# Worked Problems on a Metal-Domain Protein and an Antibody Fv

The target is a heavy-metal-associated domain-containing protein from Bacteroidota.

Target sequence: MKTPLLKIFLLLTLFLYSCGSSNSTVEKTVKVWGNCEKCKTRIETAAKINGVSKAEWNMDSKLLKFKVDTSITTINAVLKSVAHAGHDNEVFFADDYAYSRLPESCQYERRAE

Starting design, heavy chain (HC) and light chain (LC), each numbered sequentially: VH: QVQLQQSGSEMARPGASVKLPCKASGDSFTRYLLHWVKQRHGHGPEWIGNINPQFGEANYAEKFKNKVTLTVDRSSRTVYMHLSRLTSEDSAVYYCTRLTYKRKHFYWGQGTSLTVSS VL: DILMTQTPLSLPVSLGDQASISCRSSQNLLNDNGNNVLEWYLQRPGQSPKLLIYKASNRASGVPDRFSGSGSGTDFTLKISRVEAEDLGIYYCFQYLKIPLTFGGGTKLEIK

This is the structural model for those sequences.
């Protein structure tokens, strides 16, 4: 007499398990211009706005990989923050003031227009 | 070569508002802050504020916060300086400029002469 | 705000003279890269300002080598080794380190 109740319980747990898997988080990879280890720290720090769980920039490939909770923020908000830190990316340019304040060793060759 | 085109002269009445254009031609419109400078006759230049043309984000000197609003029209590559509640103290030449640390990236507009009179 | 103080206010010269203009800032103008964020401009009557010197000592493109900038921190000097007629006008120092950006009061270089 426990078989119907056990089936209902298993279906309930599977439903609850499926509900616990959110799909609002996306992973993105975007080119970000930079040339040094200090750039890596700056880019990753700037990318870690509210709603970003991971941000890793590779100096050789110039690729920033990051995870965004799209219920909280947007990919463009992340890349805008990176641009404000002085780093050109595929979507936005850093302004000349932000770029000029970078350490000289970090003043990479700017993205071509 | 980058050029910053401004209107030559503007006239307005006290209490009115005006909208002064600065049109950029040439290379990067989006990488350079555009600055505005006021110069009254017989006086030195005063920095008003700047705008990031890519994001439309502006900074203002405290003196101008309640007088000036900067806006951008990316499609026409034009920045506008809006001056409100005009008085005779607003009569001046207004320059737009790209101020830069590198010799290849500084340019001044020719200035707009604003006259506020009855 | 960073106050920029220029001296003298007026500098009468004869053509061919050496001229020297001083600018003092109320705050250190060195940035984190060790560059002085100080510019010099010349404004001739009826014209927009023309950049002469950036980063305190670097001549802008097309500026004759008779112009030289020196100084660091809070004290800066513009020198003209042999004044020519086209050098007459008002000279301004300018800091680009901190908002609000600020100009000096100007120095008028004029014929005696």
């Amino acid at each position: 007499m426990k078989t119907p109740l056990l089936k209902i319980f298993l279906l309930l747990t599977l439903f609850l398990y499926s509900c616990g898997s959110s799909n609002s988080t996306v992973e993105k990879t975007v080119k970000v211009w930079g040339n040094c280890e200090k750039c890596k720290t700056r880019i990753e720090t700037a990318a870690k706005i509210n709603g970003v769980s991971k941000a890793e920039w590779n100096m050789d490939s110039k690729l920033l990989k990051f995870k965004v909770d799209t219920s909280i923020t947007t990919i463009n908000a992340v890349l805008k923050s990176v641009a404000h830190a002085g780093h050109d990316n595929e979507v936005f340019f850093a302004d000349d003031y932000a770029y000029s304040r970078l350490p000289e060793s970090c003043q990479y060759e700017r993205r071509a227009e | 070569q980058v050029q910053l085109q401004q209107s030559g002269s503007e006239m307005a009445r006290p209490g009115a508002s005006v909208k002064l254009p600065c049109k950029a031609s040439g290379d990067s419109f989006t990488r350079y802050l555009l600055h505005w400078v006021k110069q009254r006759h017989g006086h030195g230049p005063e920095w008003i504020g700047n705008i990031n043309p890519q994001f439309g984000e502006a900074n203002y000197a405290e003196k101008f916060k309640n007088k000036v609003t900067l806006t951008v029209d990316r499609s026409s590559r034009t920045v506008y300086m809006h001056l409100s509640r005009l008085t005779s103290e607003d009569s001046a030449v207004y320059y737009c400029t790209r101020l830069t640390y590198k010799r290849k990236h500084f340019y001044w507009g020719q200035g707009t002469s604003l006259t506020v009179s009855s | 705000d960073i106050l920029m103080t220029q001296t003298p206010l007026s500098l009468p010269v004869s053509l061919g003279d050496q001229a020297s203009i001083s600018c003092r800032s109320s705050q250190n103008l060195l940035n984190d890269n060790g560059n002085n964020v100080l510019e010099w401009y010349l404004q001739r009557p009826g014209q927009s300002p023309k950049l002469l010197i950036y980063k305190a000592s670097n001549r802008a493109s097309g500026v004759p080598d008779r112009f030289s900038g020196s100084g660091s921190g809070t004290d800066f000097t513009l020198k003209i080794s042999r004044v020519e007629a086209e050098d007459l006008g008002i000279y301004y120092c300018f800091q680009y380190l901190k908002i609000p950006l600020t100009f000096g009061g100007g120095t008028k270089l004029e014929i005696k």

Every structure here is a computed model, and every verdict on binding is derived from such models, not from a measurement.

## CDR-H1 and CDR-H2 of the heavy chain

Problem. Would you expect HC D27H/F55K, one change in CDR-H1 and one in CDR-H2, to help this binder engage the target?

Solution. No, it is predicted to hinder engagement badly, so the starting design remains the working design. HC Asp27 has no lasting contact to lose. HC Phe55 packs against the target's Lys80, His84 and Phe92. The variant's modelled interface is too uncertain to read, but Lys55 plausibly suffers from placing a positive charge near Lys80.

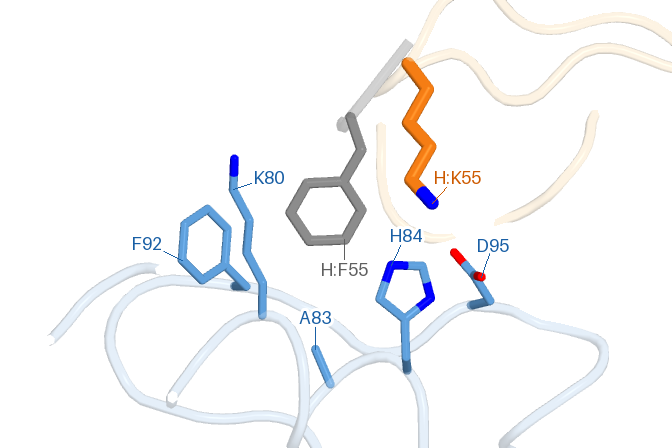
Close-up of HC F55K, with the old side chain in gray, the new one in orange and target residues including Lys80, His84 and Phe92 in blue. These views use one predicted model apiece and draw its polar contacts as dashes; some don't hold up in repeat predictions, and the text doesn't count them.

Problem. Kindly let me know what you would expect HC D27Y/Y32R, both in CDR-H1, to do to the strength of binding, if anything.

Solution. Probably weaken it, by a plain margin in the prediction; the working design stands. HC Tyr32 packs on the target's Asp96, and Arg32 still does. HC Tyr27 finds no steady partner, just like Asp27. HC Arg31 gains packing on Glu113, while LC Asn35 loses its hydrogen bond to Glu104. That lost bond may contribute, but the contacts do not settle the matter.

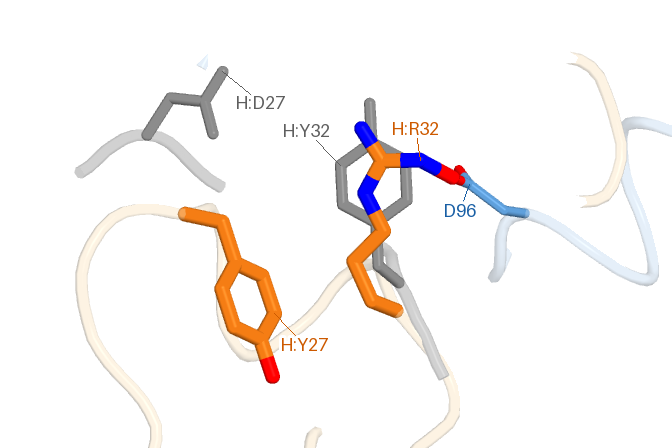
Close-up of HC Y32R and D27Y, with the target's Asp96.

Problem. If we make HC S28R/F55N, again pairing CDR-H1 with CDR-H2, do we lose affinity?

Solution. Yes, predicted affinity falls a long way, and neither change is kept. HC Ser28 hydrogen-bonds to and packs on the target's Glu113, where an arginine's opposite charge looks attractive on paper. HC Phe55 again gives up its place against Lys80, His84 and Phe92. No trustworthy contacts emerge for the variant. One inference is that small, polar Asn55 cannot replace the broad, greasy phenylalanine.

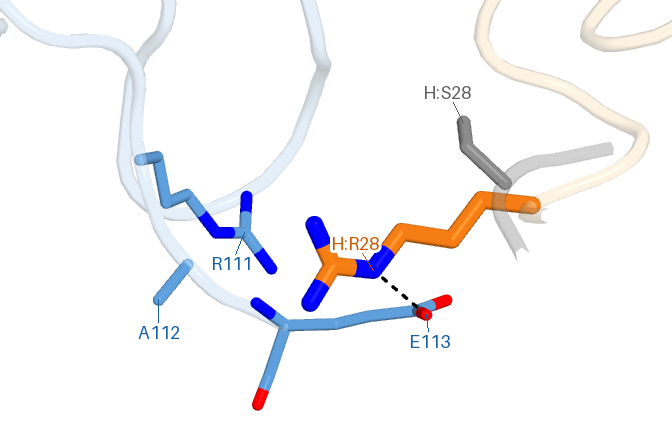
Close-up of HC S28R, with the target's Arg111, Ala112 and Glu113.

Problem. Would you expect HC L33Y/E57D, in CDR-H1 and CDR-H2, to help the binder engage the target?

Solution. No, the prediction is a severe setback, and the working design is unchanged. HC Leu33 packs on the target's Asp95 and Tyr97, and its backbone hydrogen-bonds to Asp96. HC Glu57 forms a salt bridge with Lys80 and a hydrogen bond to His84. Aspartate keeps the negative charge but is shorter, so it may not reach as well; bulkier Tyr33 may fit poorly. The model is too unsure to separate the two.

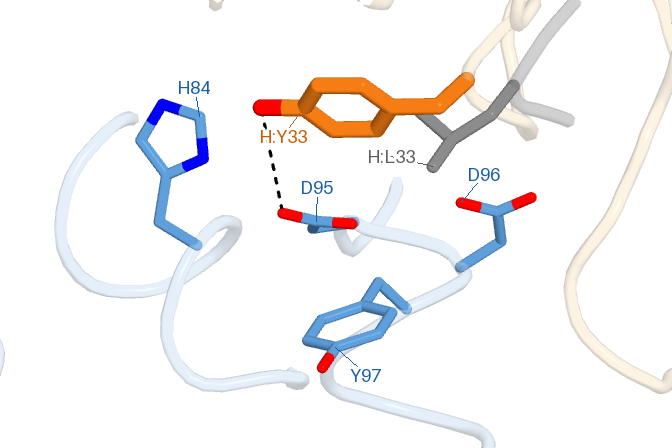
Close-up of HC L33Y, with the target's His84, Asp95, Asp96 and Tyr97.

## CDR-H2 and the light-chain loops

Problem. What would you expect HC N52Y, in CDR-H2, together with LC K98F, in CDR-L3, to do to the strength of binding, if anything?

Solution. Probably weaken it greatly, according to the models, so both changes are dropped. The original residues look minor: HC Asn52 only grazes the target's Asp95, and LC Lys98 only grazes Tyr97. Still, the variant yields no dependable interface. Two large aromatic side chains may crowd places that hold lighter contacts, though this remains a guess.

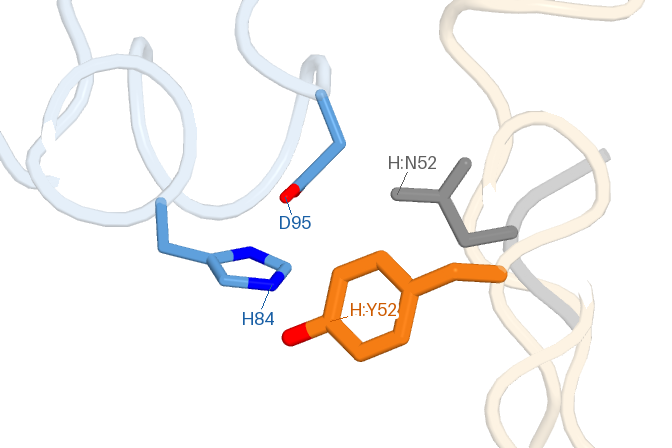
Close-up of HC N52Y, with the target's His84 and Asp95.

Problem. If we make HC E57L, in CDR-H2, and LC N35H, in CDR-L1, do we lose affinity?

Solution. Yes, the expected loss is large, and the working design carries on as it was. HC Glu57 pairs with the target's Lys80 and hydrogen-bonds to His84; uncharged leucine can do neither. LC Asn35 hydrogen-bonds to Glu104, and what His35 does there cannot be read from so uncertain a model. The missing charge at position 57 is a reasonable suspect, not a proven one.

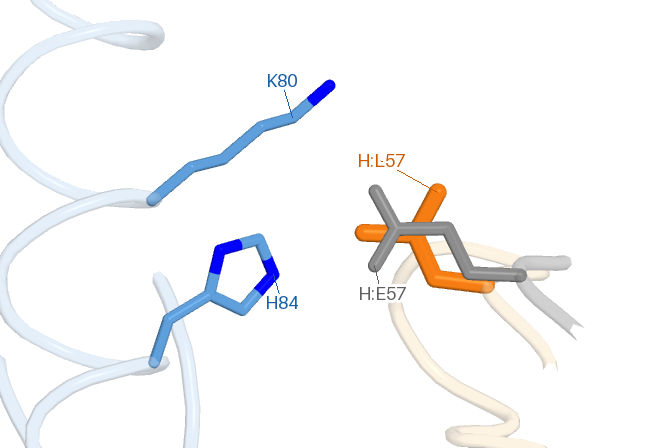
Close-up of HC E57L, with the target's Lys80 and His84.

Problem. Would you expect LC V37F/I99M, in CDR-L1 and CDR-L3, to help this binder engage the target?

Solution. Yes, it is predicted to help by a plain margin, and the variant becomes the working design. LC Val37 and Ile99 have no steady target contact. Phe37 packs on the target's Ser100 and Arg101, and Met99 packs on Tyr97. LC Asn33 exchanges its contacts with Glu104 for a hydrogen bond to the backbone of Ser100, and the backbone of LC Tyr96 now bonds to Arg101. Larger nonpolar side chains probably cover more of the helix here, but the two changes share the credit.

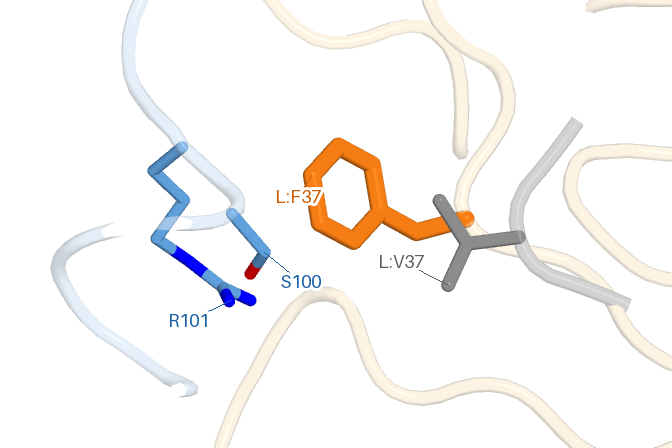
Close-up of LC V37F, with the target's Ser100 and Arg101.

## Around Phe92 and Phe93 of the target

Problem. What would you expect HC F29R/Q54Y, in CDR-H1 and CDR-H2, to do to the strength of binding, if anything?

Solution. Probably weaken it heavily, by the computed ranking; the working design holds. HC Arg29 gains packing and a backbone hydrogen bond at the target's Glu113. HC Tyr54 still packs on Phe92, but its side chain bonds to the backbone of Val91 instead of Phe93. HC Arg98 also gains a salt bridge with Asp96. Against this, HC Ser28 loses its bond to Glu113, HC Tyr32 its packing on Asp96 and HC Leu33 its backbone bond to Asp96. The contacts show a rearrangement but do not explain so large a drop.

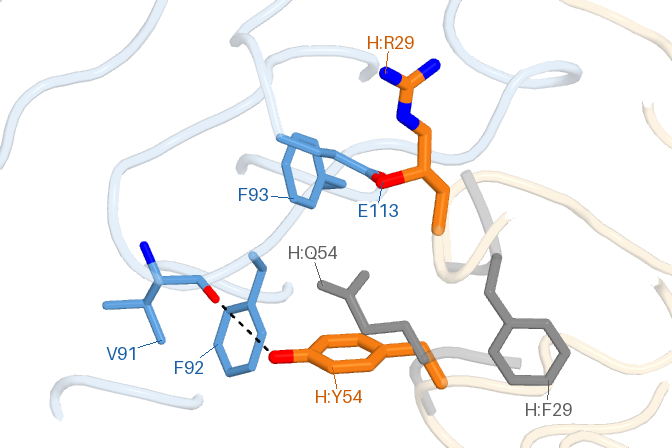
Close-up of HC Q54Y and F29R, with the target's Val91, Phe92, Phe93 and Glu113.

Problem. If we make HC F55G, in CDR-H2, and LC Y96Q, in CDR-L3, do we lose affinity?

Solution. Yes, a great deal of it is predicted to go, and neither change is carried forward. HC Gly55 has no side chain to pack on the target's Lys80, His84 and Phe92, and those contacts vanish. LC Gln96 keeps the backbone hydrogen bond to Arg101. Elsewhere, HC Arg31 loses its backbone bond with Asp96. The emptied aromatic position is the likelier cause, though the pair was not separated.

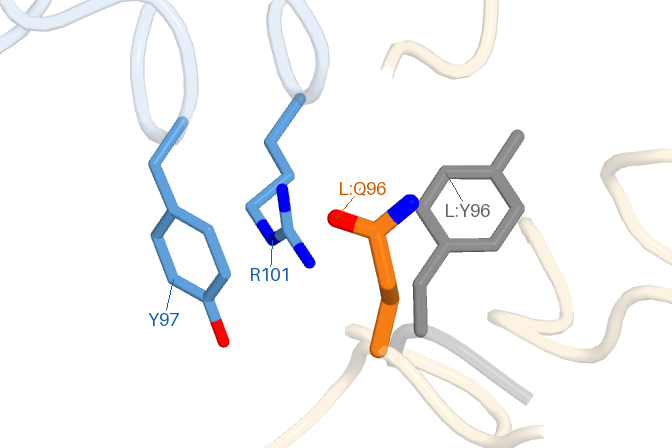
Close-up of LC Y96Q, with the target's Tyr97 and Arg101.

Problem. Would you expect HC R31W/Q54Y, in CDR-H1 and CDR-H2, to help the binder engage the target?

Solution. No, it should hinder engagement severely, if the models are right, and the working design stays. HC Arg31 packs on the target's Phe93 and Arg110 and shares a backbone hydrogen bond with Asp96. HC Gln54 packs on Phe92 and bonds to the backbone of Phe93. The variant's contacts cannot be trusted. Perhaps two bulky aromatics are hard to fit at once.

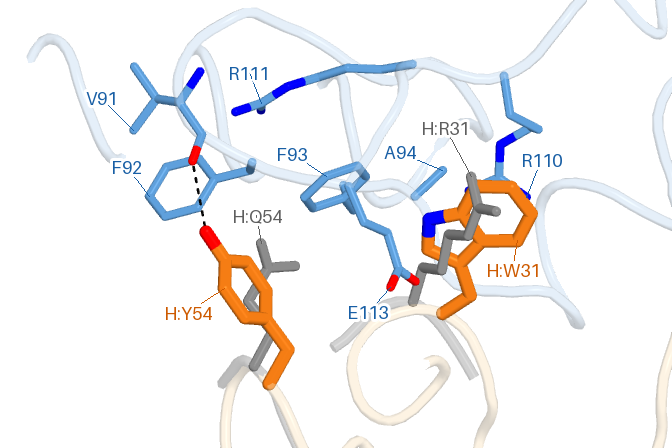
Close-up of HC R31W and Q54Y, with target residues including Phe92, Phe93, Arg110 and Glu113.

Problem. What would you expect HC Y32F, in CDR-H1, and LC N35M, in CDR-L1, to do to the strength of binding, if anything?

Solution. Probably weaken it, plainly though not drastically in the prediction, so the working design is kept. HC Phe32 merely grazes the target's Asp95 and Asp96, where Tyr32 packs on Asp96. LC Met35 loses the hydrogen bond to Glu104 and lightly touches Ser100 and Leu102. Both changes remove a polar group beside an acidic residue, which may be the cost, even though HC Arg98 gains a salt bridge with Asp96.

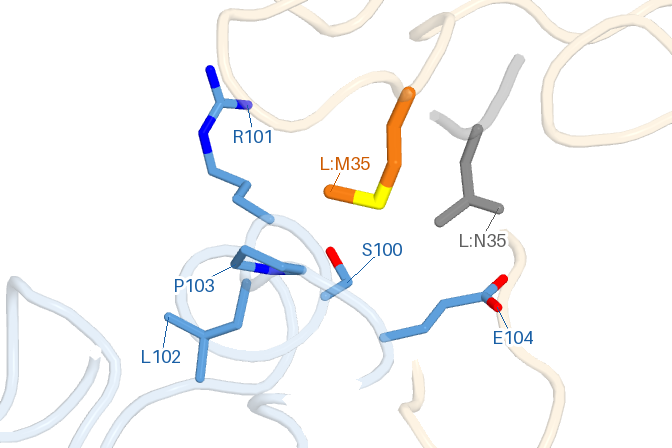
Close-up of LC N35M, with target residues including Ser100, Leu102 and Glu104.

Problem. If we make HC R31E/F55M, in CDR-H1 and CDR-H2, do we lose affinity?

Solution. Yes, the predicted fall is large, and both changes are set aside. HC Arg31 sits among the target's Phe93, Arg110 and Asp96; HC Phe55 packs on Lys80, His84 and Phe92. Glu31 could pair with Arg110, yet it also brings negative charge close to Asp96, which may hurt. Met55 is greasy but not aromatic. With no reliable pose, the blame stays shared.

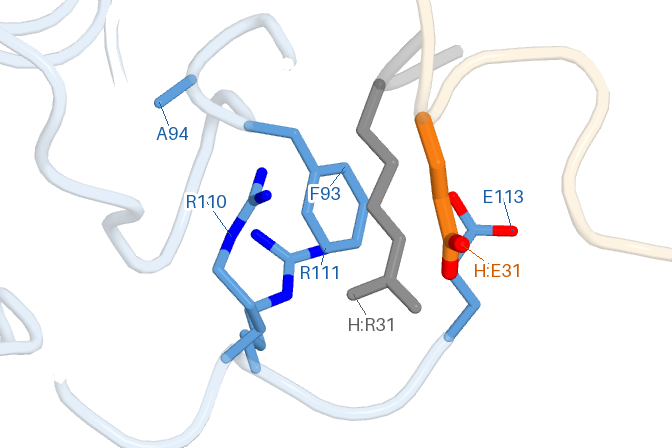
Close-up of HC R31E, the variant laid onto the earlier design's pose, with target residues including Phe93, Arg110 and Glu113.

## Across the site, from Glu113 to Arg101

Problem. Would you expect HC S28L/N52Q, in CDR-H1 and CDR-H2, to help this binder engage the target?

Solution. No, it is predicted to hinder engagement by a plain margin, leaving the working design in place. HC Leu28 loses the hydrogen bond to the target's Glu113 and gains no steady contact. HC Gln52 packs on Asp95, which Asn52 only brushes. On the light chain, Asn33 loses its hydrogen bonds to the backbones of Ser100 and Leu102. These polar losses may outweigh the new packing.

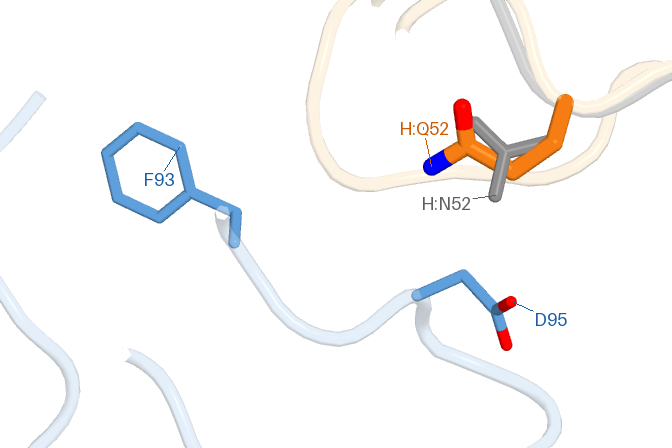
Close-up of HC N52Q, with the target's Phe93 and Asp95.

Problem. What would you expect HC E57T, in CDR-H2, and LC L97F, in CDR-L3, to do to the strength of binding, if anything?

Solution. Probably weaken it strongly, in the computed ranking, and the working design is retained. HC Thr57 has no charge to pair with the target's Lys80, and the bond to His84 goes too. LC Phe97 keeps the backbone hydrogen bonds to Tyr97 and Arg101. LC Asn33 again loses its bonds to Ser100 and Leu102. The vanished salt bridge is the most visible loss, but it did not occur alone.

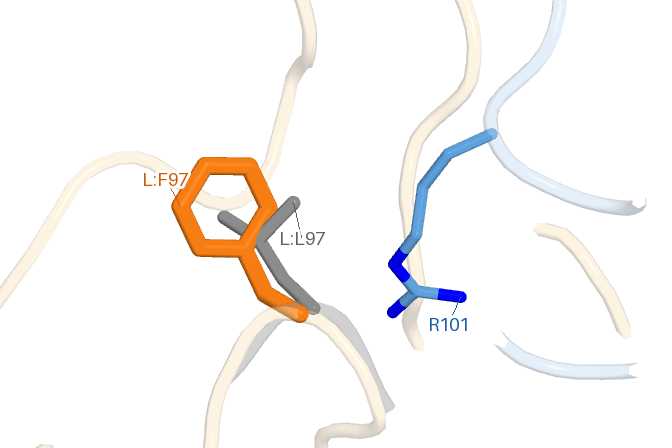
Close-up of LC L97F, with the target's Arg101.

Problem. If we make HC N52D/Q54K, both in CDR-H2, do we lose affinity?

Solution. Yes, a large loss is expected, and the working design does not change. HC Asn52 lies near the target's Asp95, so Asp52 may bring repulsion between like charges. HC Gln54 packs on Phe92 and bonds to the backbone of Phe93; what Lys54 does instead is unreadable in this model. Which change matters more stays open.

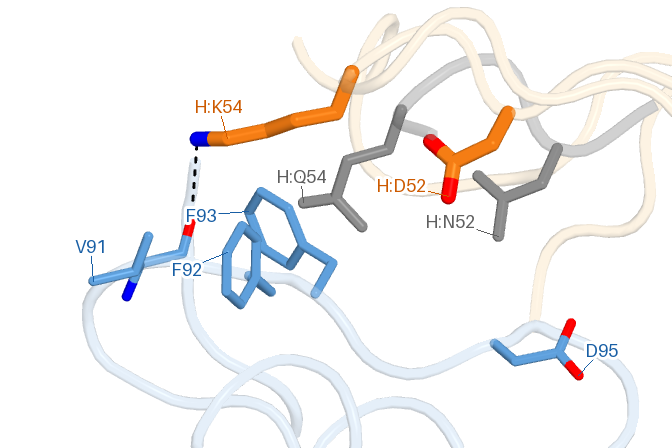
Close-up of HC Q54K and N52D, with the target's Val91, Phe92, Phe93 and Asp95.

Problem. Would you expect HC S28V/T30L, both in CDR-H1, to help the binder engage the target?

Solution. Yes, it is predicted to help plainly, and this variant becomes the working design. HC Val28 gives up the hydrogen bond to the target's Glu113 and only skims it. HC Leu30 packs on Phe93, where Thr30 barely reaches, and the backbones of HC Phe29, Leu30 and Arg31 all gain hydrogen bonds to Glu113. Greasy Leu30 probably suits Phe93, while backbone bonds may make up for the lost serine. The two changes are not tested apart.

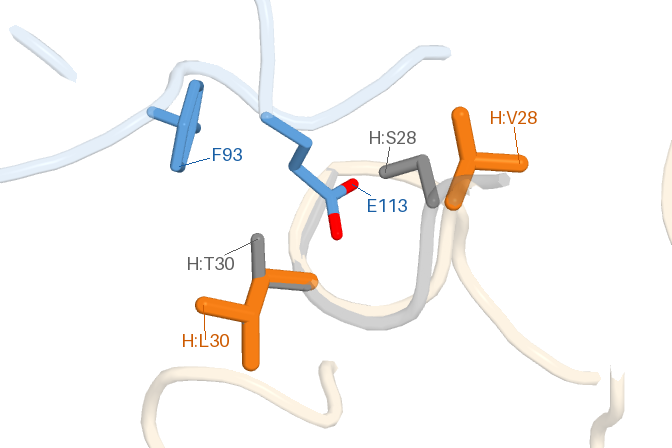
Close-up of HC T30L and S28V, with the target's Phe93 and Glu113.

Problem. What would you expect LC D32E/Y96F, in CDR-L1 and CDR-L3, to do to the strength of binding, if anything?

Solution. Probably nothing: the models rank it about level, so the working design is not replaced. LC Glu32, like Asp32, has no steady target contact. LC Phe96 keeps the backbone hydrogen bond to the target's Arg101 and adds packing on Tyr97. Since the ring remains, the tyrosine's hydroxyl is perhaps of little importance here.

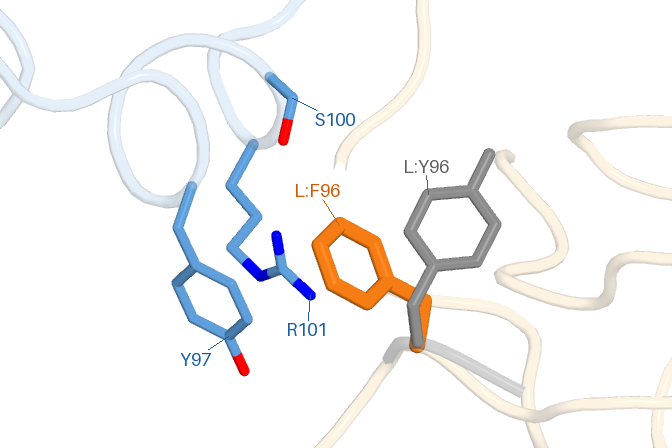
Close-up of LC Y96F, with the target's Tyr97, Ser100 and Arg101.

## The complete interface

The best design overall is the starting Fv with LC V37F/I99M and HC S28V/T30L, predicted to bind better than the start.

Final design: VH: QVQLQQSGSEMARPGASVKLPCKASGDVFLRYLLHWVKQRHGHGPEWIGNINPQFGEANYAEKFKNKVTLTVDRSSRTVYMHLSRLTSEDSAVYYCTRLTYKRKHFYWGQGTSLTVSS VL: DILMTQTPLSLPVSLGDQASISCRSSQNLLNDNGNNFLEWYLQRPGQSPKLLIYKASNRASGVPDRFSGSGSGTDFTLKISRVEAEDLGIYYCFQYLKMPLTFGGGTKLEIK

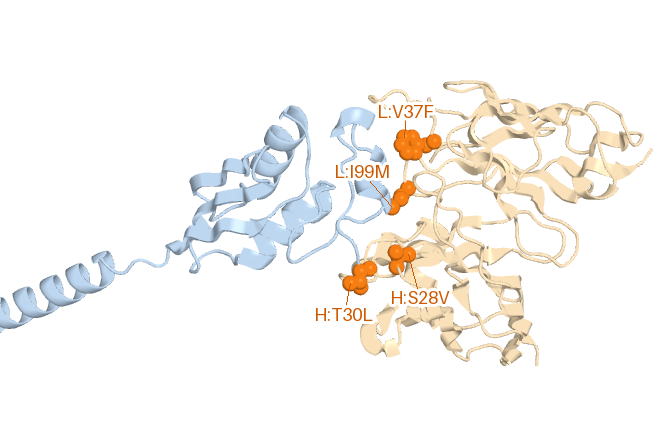
The whole final complex, with the target in pale blue, the binder in pale orange and the side chains that differ from the start as orange spheres.

## What this target asks of a binder

The predictions favor an aromatic side chain at HC 55, against Lys80, His84 and Phe92. Lysine, asparagine, glycine and methionine all accompany large losses there, though always beside a second change. They also favor glutamate at HC 57, facing Lys80 and His84: aspartate, leucine and threonine each appear in much weaker variants.

Arginine at HC 31 and glutamine at HC 54 look worth keeping near Phe93, as every tested replacement coincides with a large drop. Leucine at HC 33 and tyrosine at HC 32 also seem best left alone, on thinner evidence. At HC 52, a small neutral residue is the safer choice beside Asp95.

Near Glu113, opposite charge is no guarantee: arginine at HC 28 or HC 29 comes with large losses. The favored pattern is valine at HC 28 with leucine at HC 30, supported by backbone hydrogen bonds. On the light chain, larger nonpolar side chains at LC 37 and LC 99 suit the helix around Tyr97 and Arg101, while LC 96 tolerates phenylalanine in place of tyrosine. What to avoid, above all, is trading the established CDR-H2 contacts for a new one that merely looks attractive.